The binder, an antibody Fv, covered a surface where a strand ran through a short loop into a helix, with hydrophobic side chains lying among charged ones. That surface belonged to a DUF4325 domain-containing protein from Rhodospirillales. Every structure and binding effect described here was computed, and none was measured.

Target sequence: MATIKIKIYDVVGGGEFVDTSDGHKVHDLVAKAIESGDVADLSFQGGTQIITAFTNAAIGQLYNEFSEDEIRRHLRLTDLPDGFSDTLVKSINRAKRYFANKDDADSIEENE

Starting binder: VH: QVQLQQSGPELVKPGASVKISCKASGYISTSDAISWVKQRPGEGPEWIGRIIISIDIESSTGKFKDKATLTADKSSNTAYIHLSSLTSEDSAVYFCARKGDNGSFAYWGQGTTLTVSS VL: DIQMTQSPASLSASVGEAVTITCRLSENVGNEFAWYQQKQGKSPQLLVYRASSLAEGVPSRFSGSGSGTQFSLKINSLQPEDFGTYYCQHYWYWSFTFGGGTKLEIK

Computed backbone of the complex, before any changes:
Amino acid sequence: MATIKIKIYDVVGGGEFVDTSDGHKVHDLVAKAIESGDVADLSFQGGTQIITAFTNAAIGQLYNEFSEDEIRRHLRLTDLPDGFSDTLVKSINRAKRYFANKDDADSIEENE
Amino acid sequence: QVQLQQSGPELVKPGASVKISCKASGYISTSDAISWVKQRPGEGPEWIGRIIISIDIESSTGKFKDKATLTADKSSNTAYIHLSSLTSEDSAVYFCARKGDNGSFAYWGQGTTLTVSS
Amino acid sequence: DIQMTQSPASLSASVGEAVTITCRLSENVGNEFAWYQQKQGKSPQLLVYRASSLAEGVPSRFSGSGSGTQFSLKINSLQPEDFGTYYCQHYWYWSFTFGGGTKLEIK
Repeated sequence: MATIKIKIYDVVGGGEFVDTSDGHKVHDLVAKAIESGDVADLSFQGGTQIITAFTNAAIGQLYNEFSEDEIRRHLRLTDLPDGFSDTLVKSINRAKRYFANKDDADSIEENE
Repeated sequence: QVQLQQSGPELVKPGASVKISCKASGYISTSDAISWVKQRPGEGPEWIGRIIISIDIESSTGKFKDKATLTADKSSNTAYIHLSSLTSEDSAVYFCARKGDNGSFAYWGQGTTLTVSS
Repeated sequence: DIQMTQSPASLSASVGEAVTITCRLSENVGNEFAWYQQKQGKSPQLLVYRASSLAEGVPSRFSGSGSGTQFSLKINSLQPEDFGTYYCQHYWYWSFTFGGGTKLEIK
């Protein structure tokens, strides 16, 4: 089990973590590390802005592919600014509710 | 009003693992986190990292990645620190702490003394 | 890594005197800075947050000042209950780092 450093700033090319396509690039790197049985060390260093369009694509989508236990074991966040936590939590909790109810797809909640 | 109650002292042998708990009362924010702090005798406190209880994902600087794993049980509003491969360097008091309205640690648990003794 | 130097490491003063404790940092943390008091065998207790704001219940003889890379805690008219160890702390951005401490002894 290795630790794979993923620096969002380098993937995005700047401190504004706001674009869905950048989110997908980050997602693919994290997913590759998890699939390999490695720990994804996802660094927020240098971030100045974050929105749910990015976090839904980058992190929320992981809950479609991996169990919560796999994500907890294989994803660590580093250098997370305090001001980013609320946006991240919104994306993760929405993803957990949506994907946890896959067997009951007709019960999926629509939330803003 | 906000209270953090930690599990009792631990005496363990080198190479063992230990799990220390911190139960929070009056805590309801979905974005709020519990931090863990290590303090060796005669030394200043050292921040280990934090666990965001609602999502059970830790954040830190990575310094303790090979020593400490932070987890949470949302249903019991309890945070945990798991310390592995213990050595005498891990003997310390471990505190849990929670931020107040202004980003500083306003609420502290009573501390849990860990002694690693051969 | 933001380096912090807290000084002095120890300090002895009489009841009624004023003392100043300082912290210097290698990087600018704005006002994301706090001071704590710790009595032996107890958890730290918040004194000052945001560099200069007193926490609830803290006597007005305590004051914090500074910004950026240099911060001070002043205690005017020391009382017997003020002995203990004092720690500075930044909570800038993504980490929380404490100073090495100042042991204050009342003489």

Binder residues are marked HC (heavy chain) or LC (light chain), and unmarked residues belong to the target. Numbering is sequential along each chain and follows no antibody scheme. Each step was made on the baseline, the best design up to that point.

## Step 1: HC 30 and 59, LC 93 and 96

The binder with HC Thr30Ser, HC Ser59Lys, LC Tyr93Arg and LC Phe96Ile was predicted to underperform the baseline, and had no reliable pose. HC Ser59 had rested against target Leu77 and Leu80. LC Tyr93 had packed on Pro81 and hydrogen-bonded to the backbones of Gly47 and Asp82, while HC Thr30 and LC Phe96 only grazed the target. A long, charged lysine may have fitted poorly beside the leucines, but no replacement could be blamed individually.

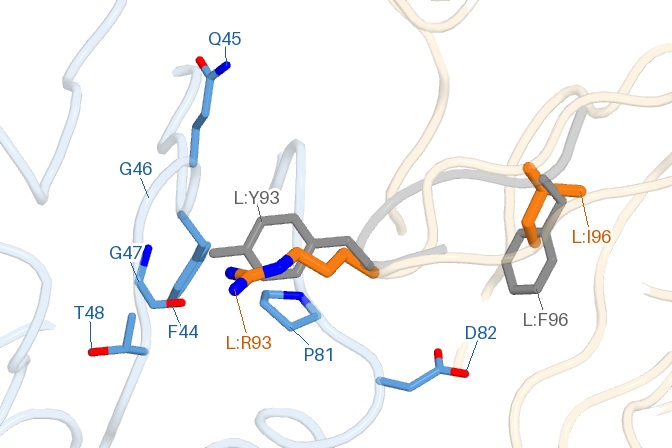
LC Tyr93Arg and LC Phe96Ile are laid onto the earlier pose near target Gly47, Pro81 and Asp82, with old side chains gray, new ones orange and target residues blue. Only one of the repeated predictions is pictured each time, with dashes for its possible hydrogen bonds; only those that persist from model to model count as bonds in the text.

## Step 2: HC 54 to 57

Together, HC Ser54Thr, Ile55Leu, Asp56Leu and Ile57Leu were expected to weaken the complex, and the variant could not be placed with confidence. In this stretch of CDR-H2, HC Ser54 had brushed the target helix, HC Ile55 had packed on Val89 and Ile92, and HC Ile57 on Leu77. HC Asp56 had formed a salt bridge with Arg72. Losing that charge was the most drastic chemical change, though it was not tested alone here.

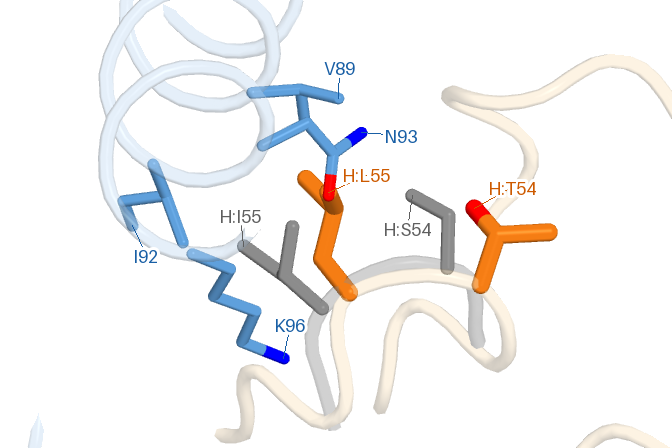
HC Ile55Leu and Ser54Thr are laid onto the earlier pose beside target Val89, Ile92, Asn93 and Lys96.

## Step 3: HC 55

The HC Ile55Asp variant seemed, by prediction, to bind less strongly than the baseline, with no dependable pose. The isoleucine had covered target Val89 and Ile92 on the helix. Burying a carboxylate means stripping away its water, and these hydrocarbon side chains probably offered nothing in return.

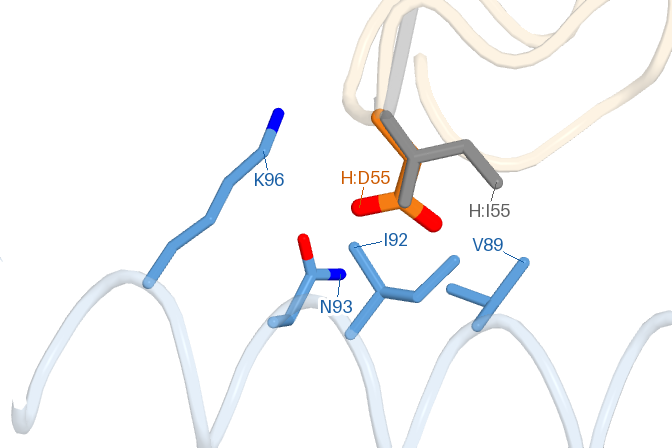
HC Ile55Asp is laid onto the earlier pose against target Val89 and Ile92.

## Step 4: HC 56

Put simply, HC Asp56Phe made the modelled binder stick less tightly, and its position became uncertain. The aspartate had lain against target Arg72 and paired with its charge. An aromatic ring can stack on arginine, but here that apparently could not substitute for the salt bridge.

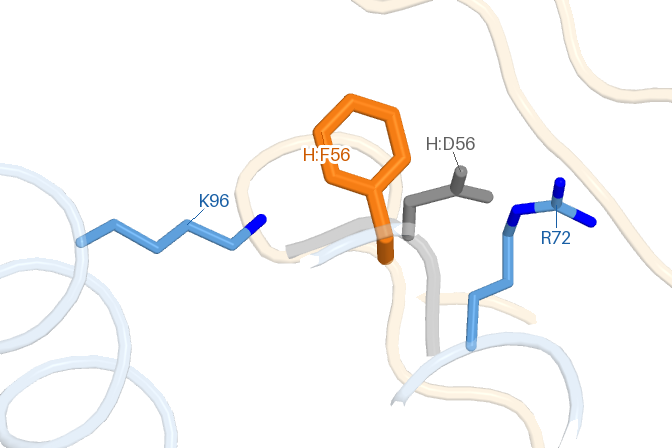
HC Asp56Phe is laid onto the earlier pose near target Arg72 and Lys96.

## Step 5: HC 30

HC Thr30Pro was evaluated next, and this binder was computed to bind more strongly than the baseline. The threonine in CDR-H1 had grazed target Val89, and the proline lightly touched Asn93 as well. Such faint contact explained little. Proline restricts the backbone, so it may have steadied the loop next to HC Ser31, which hydrogen-bonded to Asp86. This variant became the baseline.

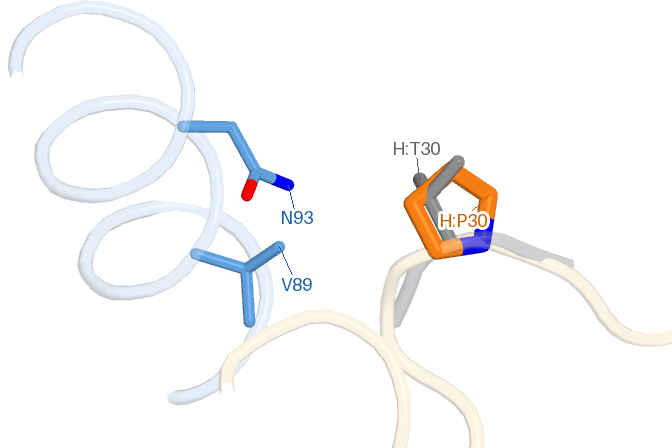
HC Thr30Pro is shown beside target Val89 and Asn93.

## Step 6: HC 58

The binder with HC Glu58Gln fell short of the baseline in predicted binding. Glutamate and glutamine alike packed on target Arg76 and made a backbone-to-backbone hydrogen bond with Leu77, so the contacts did not explain the drop. Removing a negative charge near the arginine might have mattered, although this baseline showed no salt bridge there.

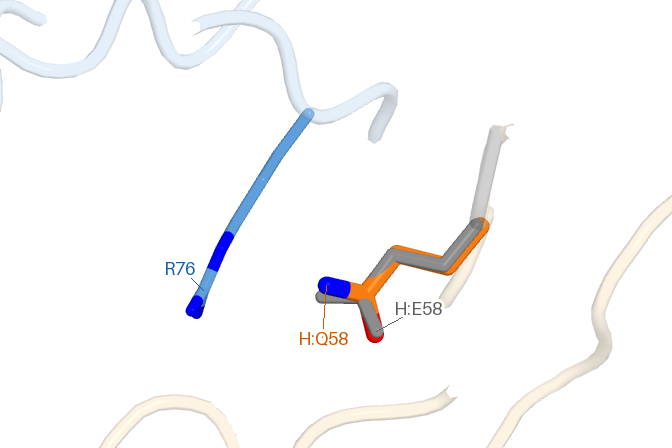
HC Glu58Gln is shown next to target Arg76.

## Step 7: HC 31, 54 and 55, LC 96

The combination of HC Ser31Gly, Ser54Gly and Ile55Leu with LC Phe96Ile was expected to weaken the complex greatly, and no trustworthy pose emerged. Glycine lacked the hydroxyl that HC Ser31 could offer target Asp86, and leucine changed the shape presented to Val89 and Ile92. HC Ser54 and LC Phe96 had made only glancing contact. The added glycines may also have loosened the loops, but these effects could not be separated.

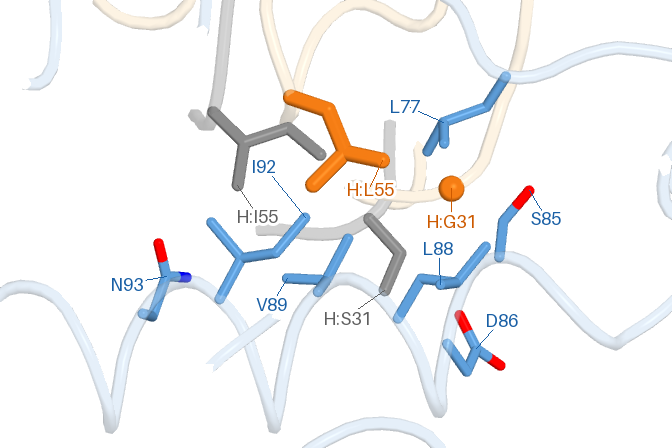
HC Ile55Leu and Ser31Gly are shown with target Asp86, Val89 and Ile92.

## Step 8: LC 94

In the prediction, the LC Trp94Tyr variant appeared to bind more strongly than the baseline. The tryptophan in CDR-L3 had packed on target Gln45, Asp79 and Leu80, and the tyrosine kept Asp79 and Leu80 while giving up Gln45. No new contact accounted for the gain, though the smaller ring may have settled more easily against the target loop. The replacement was carried forward.

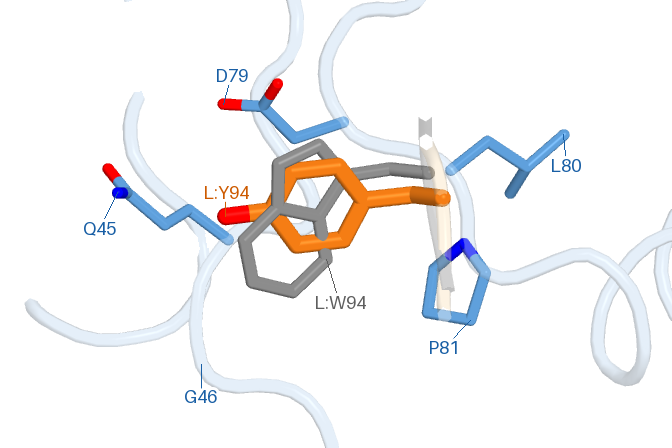
LC Trp94Tyr is shown with target Gln45, Asp79 and Leu80.

## Step 9: HC 56

HC Asp56Ala made the binder stick far less tightly in the model, leaving no convincing pose. Alanine could not reproduce the aspartate's salt bridge with target Arg72. Since a small neutral side chain had now lost out as well as bulky phenylalanine, the missing charge was a likelier explanation than crowding.

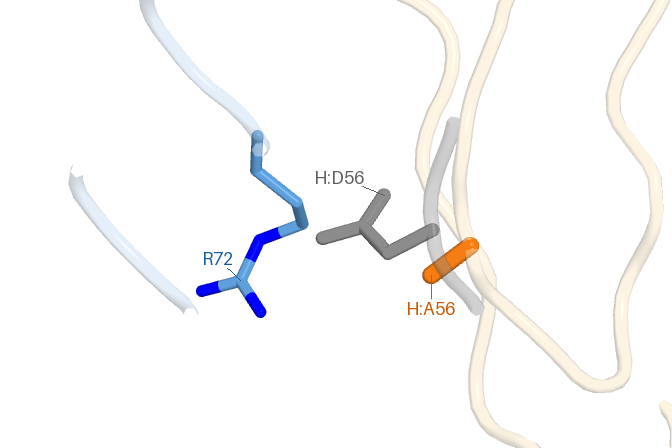
HC Asp56Ala is shown facing target Arg72.

## Step 10: HC 58

HC Glu58Gln was evaluated on the newer baseline, and the binder was predicted to bind more weakly. This time the glutamate had a salt bridge with target Arg76, which glutamine lost while keeping the packing and the backbone bond to Leu77. Elsewhere, LC Tyr94 gained contact with Pro81 and HC Ile55 came off Val89. The lost charge pair plausibly contributed, but step 6 had shown a drop without one.

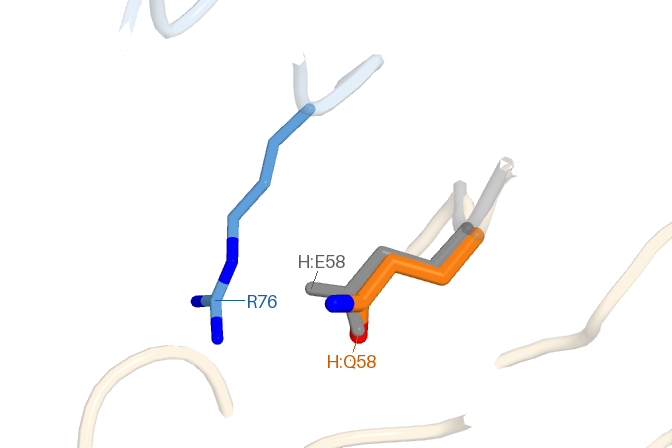
HC Glu58Gln is shown alongside target Arg76.

## Step 11: HC 29, 57 and 58, LC 92

The binder with HC Ser29Gly, Ile57Leu and Glu58Gln plus LC Trp92Tyr was predicted to outbind the baseline. HC 29 and LC 92 had no lasting target contact before or after, and HC Leu57 packed on Leu77 as the isoleucine had. HC Gln58 retained the backbone bond to Leu77 but lost the packing and salt bridge with Arg76.

The contacts did not explain the gain. Because HC Glu58Gln had been unfavorable alone, the other replacements presumably offset its cost or changed its surroundings. The whole set entered the baseline.

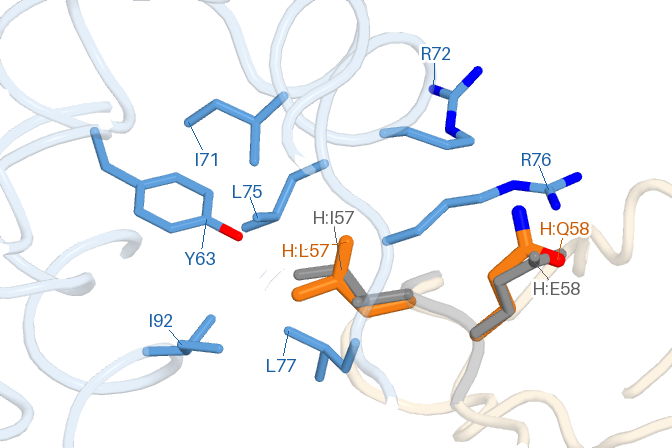
HC Ile57Leu and Glu58Gln are shown with target Ile71, Arg76 and Leu77.

## Step 12: HC 59

HC Ser59Gly was expected to strengthen the complex. The serine had packed on target Leu77 and Leu80, whereas glycine just brushed Leu77 and Thr78. HC Arg50 shifted its hydrogen bond from the backbone of Leu80 to that of Leu77 and lost its salt bridge with Asp82. HC Ser60 lost its backbone bond to Leu77, and HC Ser31 gained packing on Ser85.

With these losses, the contacts alone hardly suggested an improvement. Removing the side chain may have let the binder seat more comfortably along the strand. The glycine was kept.

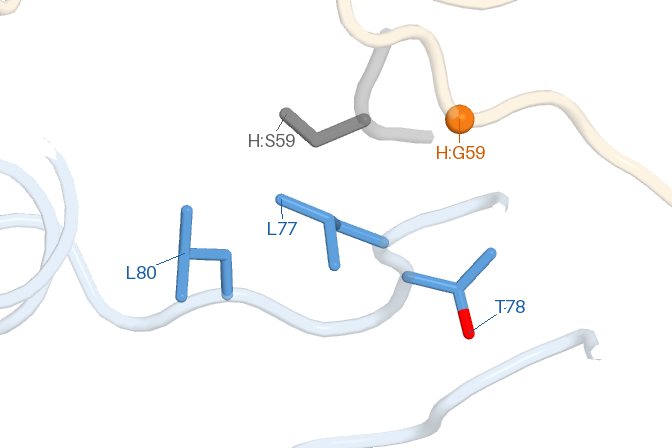
HC Ser59Gly is shown with target Leu77, Thr78 and Leu80.

## Step 13: HC 59

The HC Gly59Tyr variant seemed to bind far less strongly than the baseline in the computation, which found no credible pose. Where glycine had skimmed target Leu77 and Thr78, there was probably no room for a ring. That reading fitted the preference for glycine over serine and was compatible with the lysine-containing variant of step 1.

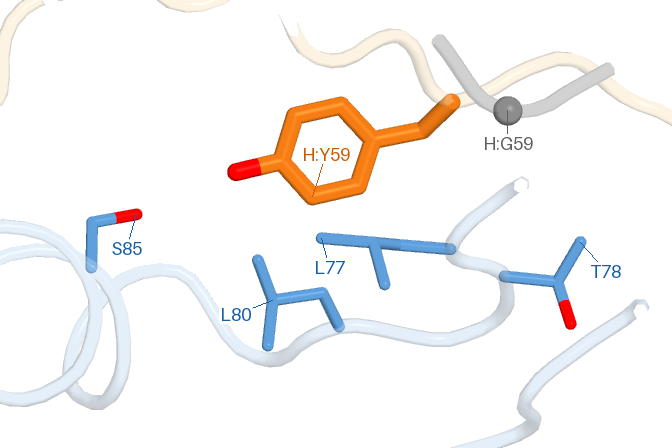
HC Gly59Tyr is shown near target Leu77, Thr78 and Leu80.

## Step 14: HC 50

In short, HC Arg50Tyr loosened the binder's predicted grip. Tyrosine preserved the hydrogen bond to the backbone of target Leu77 and added packing on Leu80, so the contacts did not account for the decline. Arginine's flexibility, or its positive charge near the acidic Asp79 and Asp82, may have helped even without a salt bridge.

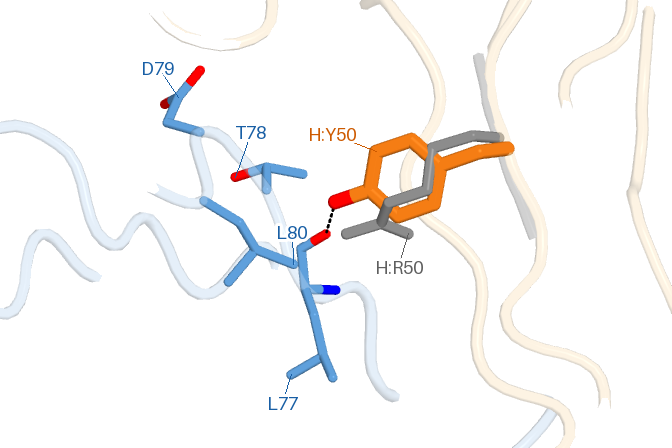
HC Arg50Tyr is shown with target Leu77, Asp79 and Leu80.

## Step 15: HC 50

HC Arg50Trp was evaluated, and this binder was computed to bind more weakly than the baseline. Tryptophan packed on target Leu77 and Leu80 but lost the backbone hydrogen bond. HC Ile52 also gained contact with Val89, while LC Tyr93 packed on Asp79 and hydrogen-bonded to the Gly46 backbone. Since tyrosine had kept the Leu77 bond and still fallen behind, the likelier common cause was exchanging a flexible cation for a rigid, neutral ring.

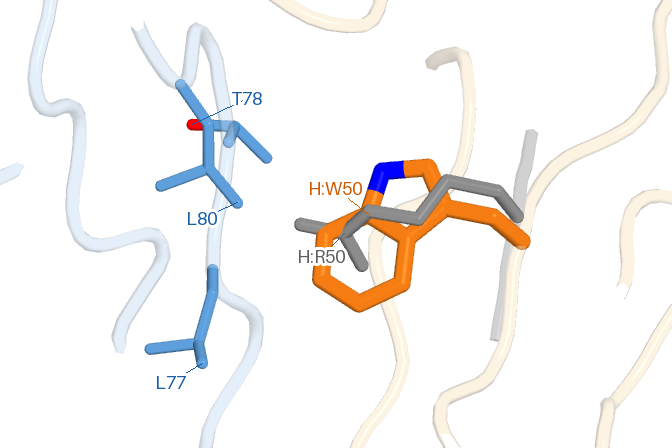
HC Arg50Trp is shown with target Leu77, Thr78 and Leu80.

## The resulting design

The best design was the one from step 12, carrying HC Ser29Gly, Thr30Pro, Ile57Leu, Glu58Gln and Ser59Gly with LC Trp92Tyr and Trp94Tyr. It was predicted to bind far better than the starting binder, and its interface was modelled with confidence.

Final binder: VH: QVQLQQSGPELVKPGASVKISCKASGYIGPSDAISWVKQRPGEGPEWIGRIIISIDLQGSTGKFKDKATLTADKSSNTAYIHLSSLTSEDSAVYFCARKGDNGSFAYWGQGTTLTVSS VL: DIQMTQSPASLSASVGEAVTITCRLSENVGNEFAWYQQKQGKSPQLLVYRASSLAEGVPSRFSGSGSGTQFSLKINSLQPEDFGTYYCQHYYYYSFTFGGGTKLEIK

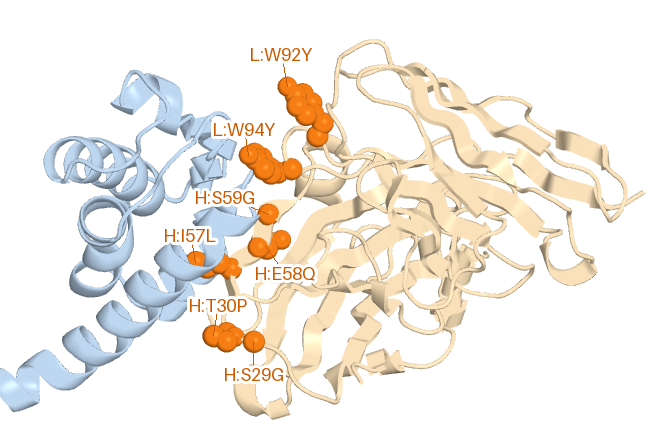
The whole final complex is shown with the target pale blue, the binder pale orange and the side chains that differ from the start as orange spheres.

## What this target asked of a binder

The predictions favored an interface built largely on CDR-H2. They preferred an acidic side chain at HC 56 for target Arg72, a hydrophobic one at HC 55 for Val89 and Ile92, and arginine at HC 50. Along the strand, glycine did best at HC 59. HC Leu57 packed on Ile71 and Leu77, and HC Gln58 lay on Arg76 and bonded to the Leu77 backbone, though these two were favored only as part of a group.

Around that core, the predictions favored proline at HC 30 and tyrosine at LC 94, which covered Asp79, Leu80 and Pro81. HC Ser31 bonded to Asp86, HC Lys99 paired with Asp82 and LC Tyr93 packed on Gln45, but none was tested alone.

The predictions argued against a negative charge at HC 55, a neutral side chain at HC 56, bulk at HC 59, aromatic rings at HC 50, and neutralizing HC Glu58 on its own.